Mutations in a minibinder against a bacterial acetyltransferase

The target, an acetyltransferase of the isoleucine patch superfamily: MIYKIFWAIRAVIYAPFFGKFGFPSYLGRPIFLMGTRNVFIGKKVRIFPHLRMEVHRKGNIHIEDDVVISQNVHITSAGNLTIGKSSLILANVFITNIDHDYQELNQHIVKQEYLVNETIIGENCYIGMGAAIMAGTKLGKQCIVGANSVVKGAFPDYCVIVGAPAKMVKKYNFETQKWEKVK

The starting binder, 90 residues long: DDLDDISDEDEDLFESLEESEDPNIDSVIAVLRRIVKKYKNKGPFKEQKKFLKFDSIIEKLEKFKDDPDPDDEKIFDLFMEELFSSSDDN

Predicted structure:
């Protein structure tokens, strides 16, 4: 219990360097933070140790109220990136809106341009341990992402998404009031 | 805009206490006093109203030490209630 007091104290000290840092919130020791003036954190956000979070160029990151970010999460943004309220981001998850272009033959990949596509995680999502949320991904409300999934693309509200590459395997059916297998 | 204003020594102290199996009320008071002395009213921290809360919290925790058997949950609850009271939304 008392160790969380130190996480709260750290949040207070770090807050002036953020675009917004709502309270009550906690910040475990981060590994690397960059561009925090363009990071906007809501109230009741719990950030566990070893966060890596980077804003590049004119990007931003919005972490809405009541989000939990577990240990060793890595978030990179060069455009708009939103984690919707009440979402749970489990340990070792990677979230980005950045791709690297690779299409010019015999050109060093590092010298090719960034491709940036907005990434949105809707409210009340569950992002399983070790999942990768790739550039351009849009998750609706209460999407459940399985552990170690590699997710790209748009998914509707109330679905279960698993695999690498990930696909929707269940969706909530409001008529039957059940989470039903897709197909 | 640079996080260099936050000292590595303070991060090392935080990590040491966060990993301790037995931090106590004196540890919390010591950290709060150090943070207030070092950062309050300086540079990017001039507008951080929560430092005023830290001063109040230190006083209340010092009085709470007179409790014959304060447990960690009571210390945590006192800290959180004082720091994040509704009268100060930032």
């Amino acid at each position: 219990m008392i160790y969380k007091i130190f996480w709260a104290i750290r949040a207070v000290i770090y807050a002036p360097f953020f675009g917004k840092f709502g309270f009550p919130s906690y910040l475990g020791r981060p590994i690397f933070l960059m561009g925090t003036r363009n990071v906007f954190i809501g109230k009741k956000v719990r950030i566990f140790p070893h966060l890596r979070m980077e804003v590049h160029r004119k990007g931003n990151i919005h972490i809405e109220d009541d989000v939990v970010i577990s240990q060793n999460v890595h978030i990179t943004s060069a455009g708009n990136l939103t984690i919707g309220k009440s979402s749970l981001i489990l340990a070792n998850v990677f979230i980005t809106n950045i791709d690297h272009d690779y299409q010019e033959l015999n050109q060093h990949i590092v010298k090719q341009e960034y491709l940036v596509n907005e990434t949105i995680i809707g409210e009340n999502c569950y992002i399983g341990m070790g999942a990768a949320i790739m550039a351009g991904t849009k998750l609706g409300k209460q999407c459940i992402v399985g552990a170690n999934s590699v997710v790209k693309g748009a998914f509707p509200d109330y679905c279960v998404i698993v695999g690498a590459p990930a696909k929707m395997v269940k969706k909530y059916n409001f008529e039957t009031q059940k989470w039903e297998k897709v197909k | 805009d640079d996080l260099d204003d936050i000292s590595d020594e303070d991060e090392d102290l935080f990590e040491s206490l966060e990993e301790s199996e037995d931090p106590n009320i004196d540890s919390v008071i010591a950290v709060l006093r150090r943070i207030v002395k070092k950062y309050k009213n300086k540079g990017p921290f001039k507008e951080q109203k929560k430092f005023l809360k830290f001063d109040s919290i230190i006083e209340k925790l010092e009085k709470f030490k007179d409790d014959p058997d304060p447990d960690d949950e009571k210390i945590f609850d006192l800290f959180m209630e004082e720091l994040f009271s509704s009268s100060d939304d930032n």

The site centers on the target's largely hydrophobic N-terminal helical stretch, I2 to F17, which also bears R10. Beside it lie loop residues F23, P24 and R29 and strand residue L33. The binder meets this surface with four helices and their loops. All structures and binding effects here come from prediction, and none from measurement. Each step is compared with the parent, the best design up to that point.

1. F54E in helix 3 and F76E in helix 4 give a large predicted loss. In the parent, F54 rests against target I9 and V12, and F76 against target M1, K4 and I5. The variant cannot be placed reliably on the target. Carboxylates are probably too costly to bury on this greasy surface, though either mutation could be responsible.

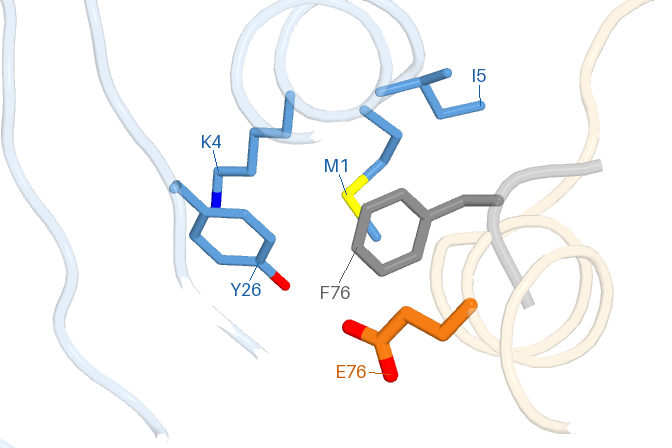
F76E with target M1, K4, I5 and Y26, the variant overlaid on the parent's pose (old side chain gray, new one orange, target residues blue). In every panel, a dashed line is a polar contact in that particular model; a bond that most other predictions lack is treated as absent in the text.

2. S7L, in helix 1, leaves predicted affinity about the same and is not kept. The serine makes no consistent contact, whereas the leucine reaches target Y14. However, binder L3 leaves that same ring and other contacts rearrange, so the leucine may be replacing packing more than adding to it.

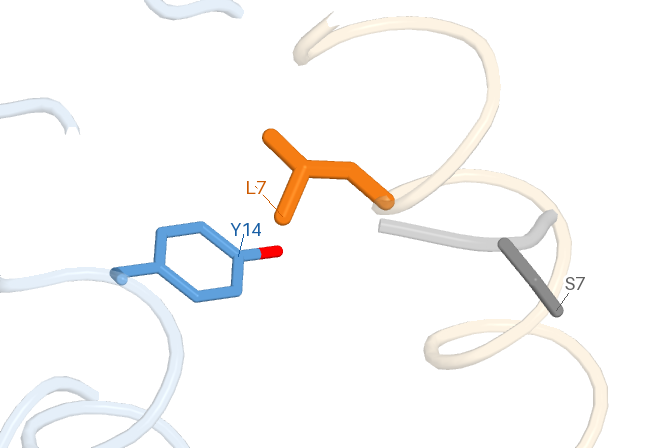
S7L beside target Y14, with the parent overlaid on the new pose.

3. E11R, in helix 1, is expected to reduce affinity sharply. The glutamate forms salt bridges with target R10 and R29 and a hydrogen bond with target Y14. With arginine there, no dependable binding geometry emerges, plausibly because a positive charge now faces the positive groups that the acid had balanced.

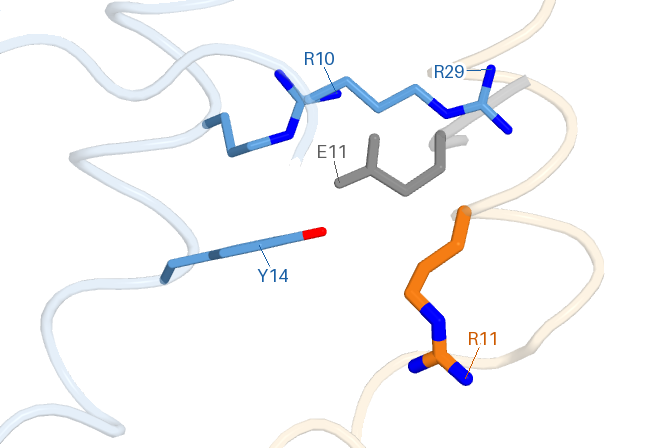
E11R with target R10, Y14 and R29.

4. For D2L, in the N-terminal loop, together with F54Y, the predicted effect is strongly negative. L2 gains contact with target F17 and R37, but Y54 only grazes target I9 and V12, where phenylalanine sat snugly. Binder E11 and E18 also lose packing against target Y14 and W7, respectively. A hydroxyl may fit poorly at position 54, although the pair does not isolate it.

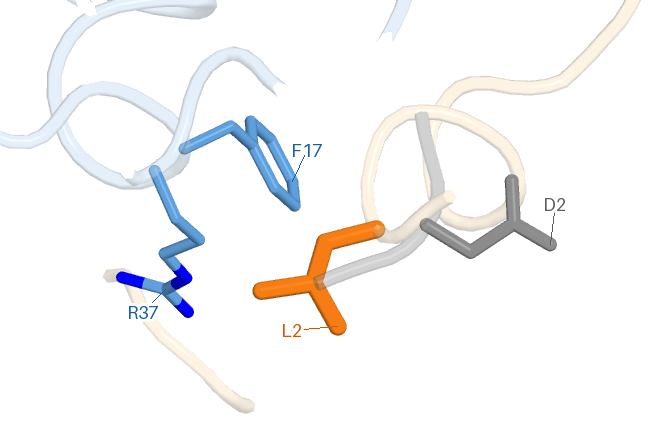
D2L with target F17 and R37.

5. With L3T in helix 1 and F79V in helix 4, predicted affinity is lower. T3 gives up the leucine's hold on target Y14, F17 and L33, while V79 keeps target I5 but falls short of I9. Binder E11 also loses its salt bridge to target R10. Both side chains shrink, and new contacts elsewhere apparently fail to compensate. The starting design remains the parent.

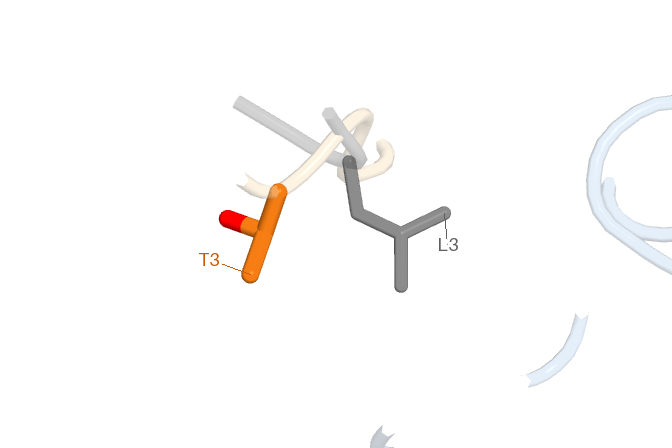
L3T, with the parent overlaid on the new pose and no target residue near enough to draw.

6. E15K in helix 1 and P44F, in the loop after helix 2, are computed to be neutral and are set aside. K15 still lies against target R29 but lacks the glutamate's salt bridge, and F44 touches target F17 as the proline did. Unless the two effects cancel, this salt bridge seems dispensable, in contrast to the acid at position 11.

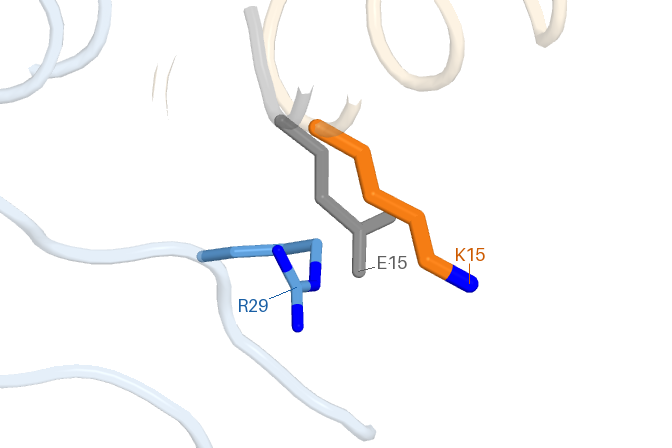
E15K next to target R29.

7. E15R with V31L, in helix 2, brings a predicted gain, and the variant becomes the parent. The longer L31 keeps target F6 and also reaches I9, while binder Y39 and F51 come against target I13 as binder F14 leaves it. R15 places a like charge near target R29, which would ordinarily be a cost. Improved hydrophobic packing is the likelier explanation, but neither mutation is tested alone.

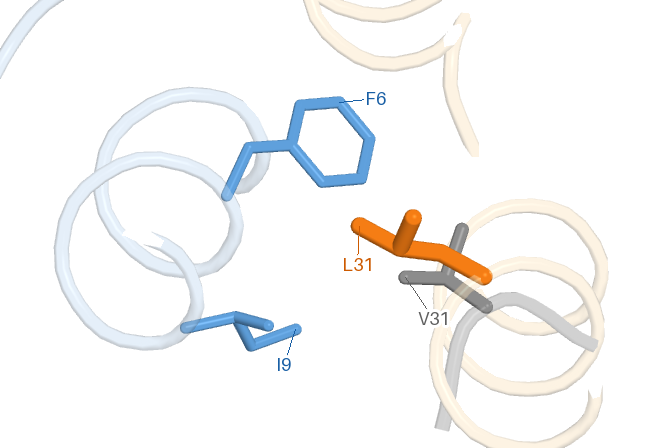
V31L with target F6 and I9.

8. M80Q and F84Y, both in helix 4, are computed to be highly unfavorable. Position 80 is marginal to the interface with either residue. F84 nestles among target A8, F23 and P24, whereas Y84 keeps F23, moves toward V12 and P16, and hydrogen bonds to the V12 backbone. The binder settles differently, and its L3 loses target F17 and L33. The new hydrogen bond may come at the price of a better overall fit.

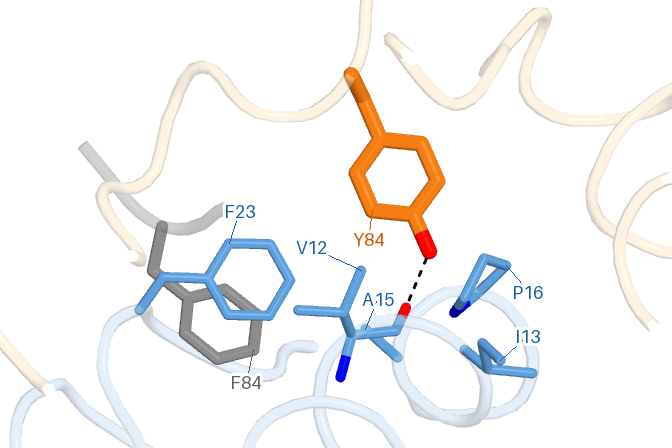
F84Y with target V12, I13, A15, P16 and F23, the parent overlaid on the new pose.

9. The predicted effect of F45S, in the loop after helix 2, and F51L, in helix 3, is negative. Both phenylalanines cover target I13, and F45 also covers P16. S45 merely brushes P16, L51 contacts target V12 instead of I13, and binder Q48 loses its hydrogen bond to the V12 backbone. The smaller side chains probably leave this part of the helix poorly enclosed.

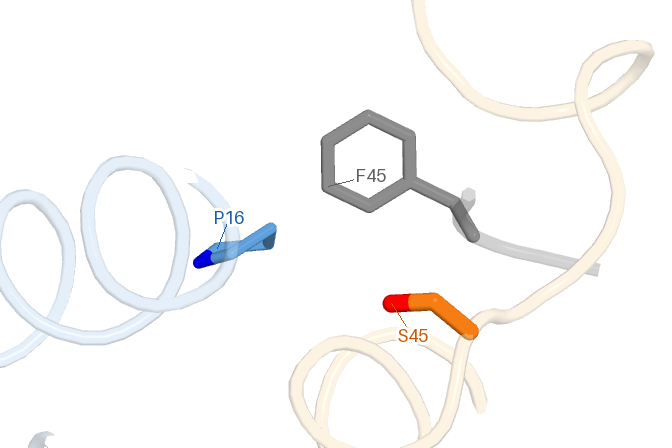
F45S near target P16, with the parent overlaid on the new pose.

10. K50Y in helix 3 and F76Y are expected to enhance affinity, and both are carried forward. The partners do not change: target V12 and F23 for position 50, and target M1, K4 and I5 for position 76. A ring may suit V12 and F23 better than a charged lysine does, and Y76 preserves the aromatic face that glutamate lacked in step 1. The contacts do not show which mutation matters more.

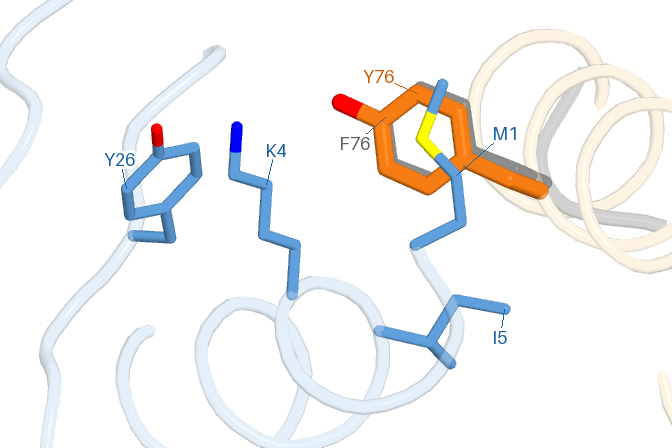
F76Y with target M1, K4, I5 and Y26.

11. D5F in helix 1 with L31N produces no clear change in predicted affinity, so the parent stands. F5 meets target F17, as the aspartate did. N31 retains target F6 but loses I9. Either the phenylalanine offsets that loss, or the leucine's reach to I9 matters less than step 7 suggests.

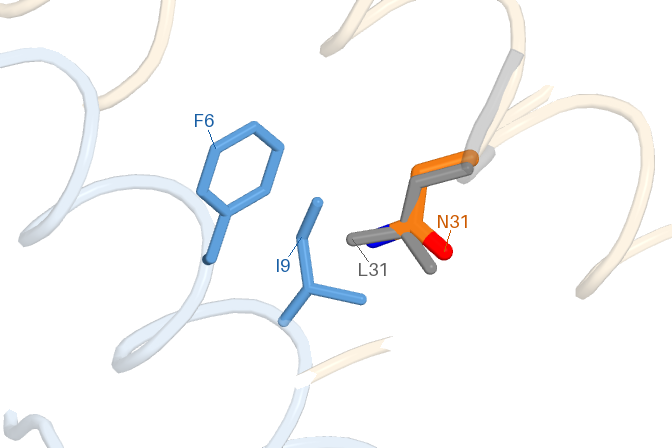
L31N with target F6 and I9.

12. P44I is predicted to be neutral and is not adopted. In this parent the proline touches target P16, and isoleucine extends the contact to F17. As with phenylalanine in step 6, more hydrophobic bulk at this loop position appears to be tolerated without being rewarded.

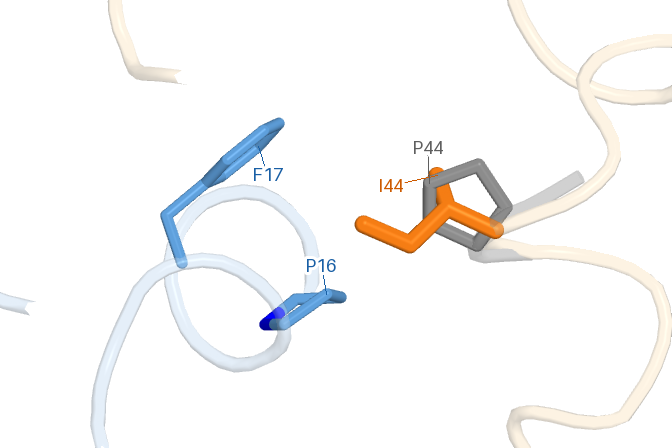
P44I with target P16 and F17.

13. A large predicted loss follows I75Q and F84V, both in helix 4. Q75 lets go of target I2, and V84 keeps target F23 but not A8 or P24. The binder moves on the target, and its E11 loses the polar links to target R10 and Y14. Together with step 8, this suggests that F84 helps seat the whole binder, although each replacement comes with a second mutation.

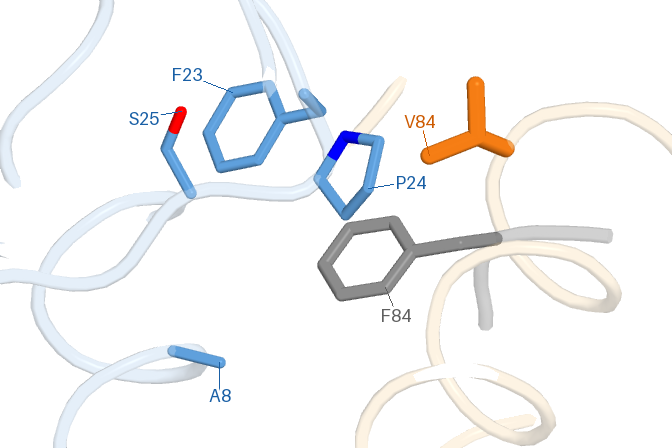
F84V with target A8, F23, P24 and S25.

14. S7L, now on the parent from step 10, is computed to be favorable and is kept. Where serine has no stable partner, leucine lies against both target Y14 and L33, and binder L3 gains target T36. Binder D10 takes over from E11 the salt bridge to target R10 and the hydrogen bond to Y14. In step 2 the same leucine reached only Y14, so its value seems to depend on how the rest of the binder positions helix 1.

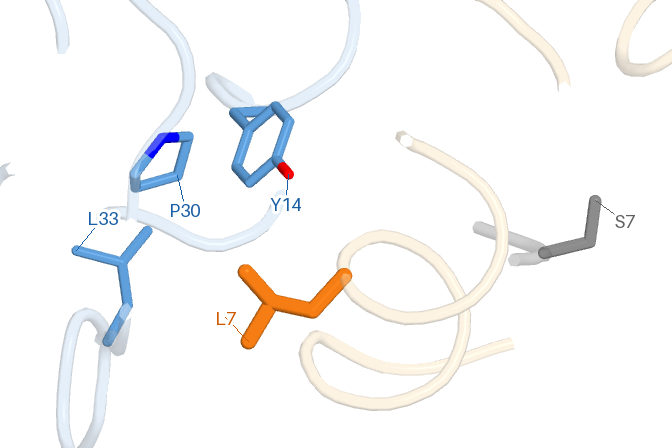
S7L with target Y14, P30 and L33, the parent overlaid on the new pose.

15. S87A, in the C-terminal tail, makes no appreciable difference to predicted affinity and is dropped. Neither residue engages the target consistently. Some hydrophobic contacts come and go elsewhere, with no evident net effect.

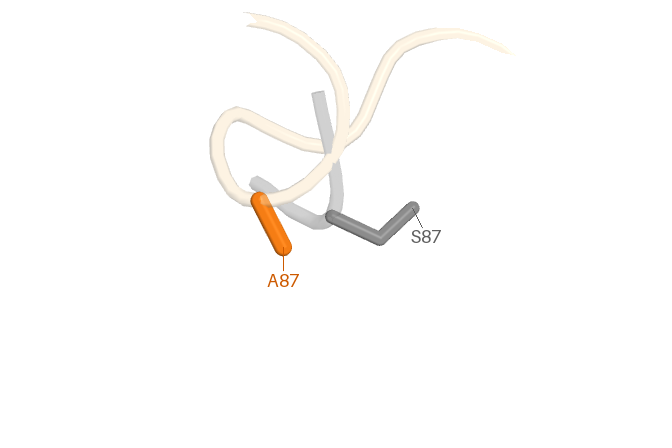
S87A, with no target residue within drawing range.

16. With D88E, also in the tail, predicted affinity is essentially unchanged, and the parent is retained. The mutation lengthens an acid that makes no lasting contact in either form, so it probably has little to act on.

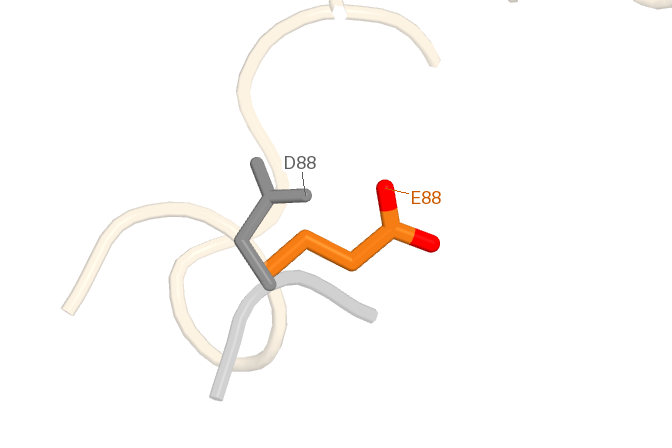
D88E, with no target residue nearby to show.

17. P44I and S87A together have a neutral predicted effect and are not kept. I44 again spans target P16 and F17, while A87 stays out of the interface. Each mutation was neutral alone, and combining them reveals no cooperation.

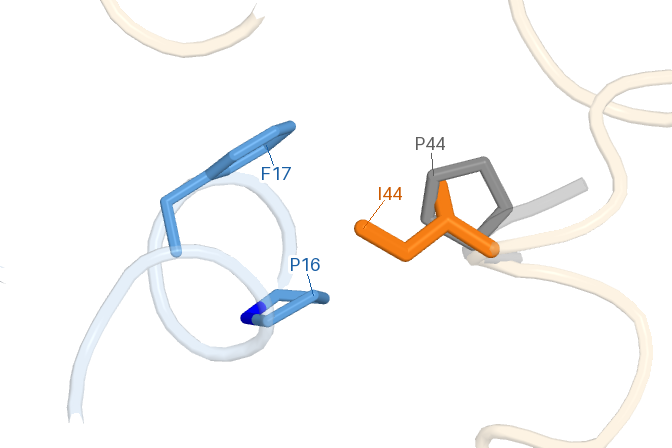
P44I alongside target P16 and F17.

The best design is that of step 14, carrying S7L, E15R, V31L, K50Y and F76Y. Its predicted affinity is far higher than that of the starting binder, and its interface is modelled with confidence.

Its sequence: DDLDDILDEDEDLFRSLEESEDPNIDSVIALLRRIVKKYKNKGPFKEQKYFLKFDSIIEKLEKFKDDPDPDDEKIYDLFMEELFSSSDDN

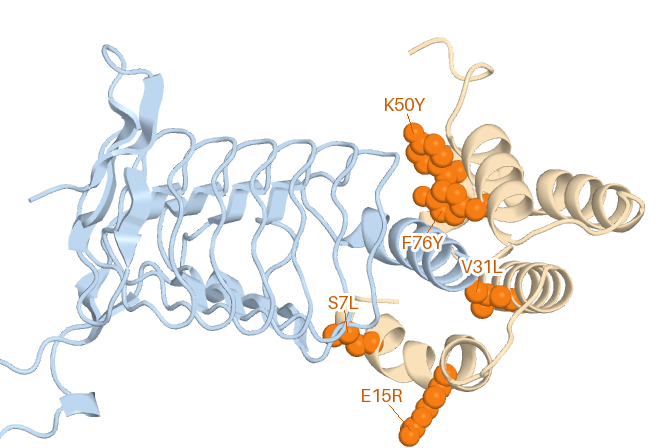
The final complex, with the target pale blue, the binder pale orange and side chains that differ from the start as orange spheres.

The predictions favor a binder that encloses the target's N-terminal helical stretch in large hydrophobic side chains. At binder positions 45, 51, 54 and 79, phenylalanines cover target I5, I9, V12, I13 and P16, while F84 fits against target A8, F23 and P24. Tyrosine suits positions 50 and 76, and leucines at 3 and 7 cover target Y14 and L33. Most of these preferences rest on paired mutations, so they are less certain residue by residue.

The predictions also favor acids facing the target's arginines: binder E11 toward R29, and D10 and E18 toward R10. They argue against a positive charge at position 11, acids at 54 and 76, and smaller side chains at the main hydrophobic contacts. Tyrosine is a doubtful substitute at 54 and 84. Position 15 tolerates either charge, and the mutations tried at 44, 87 and 88 offer no predicted gain.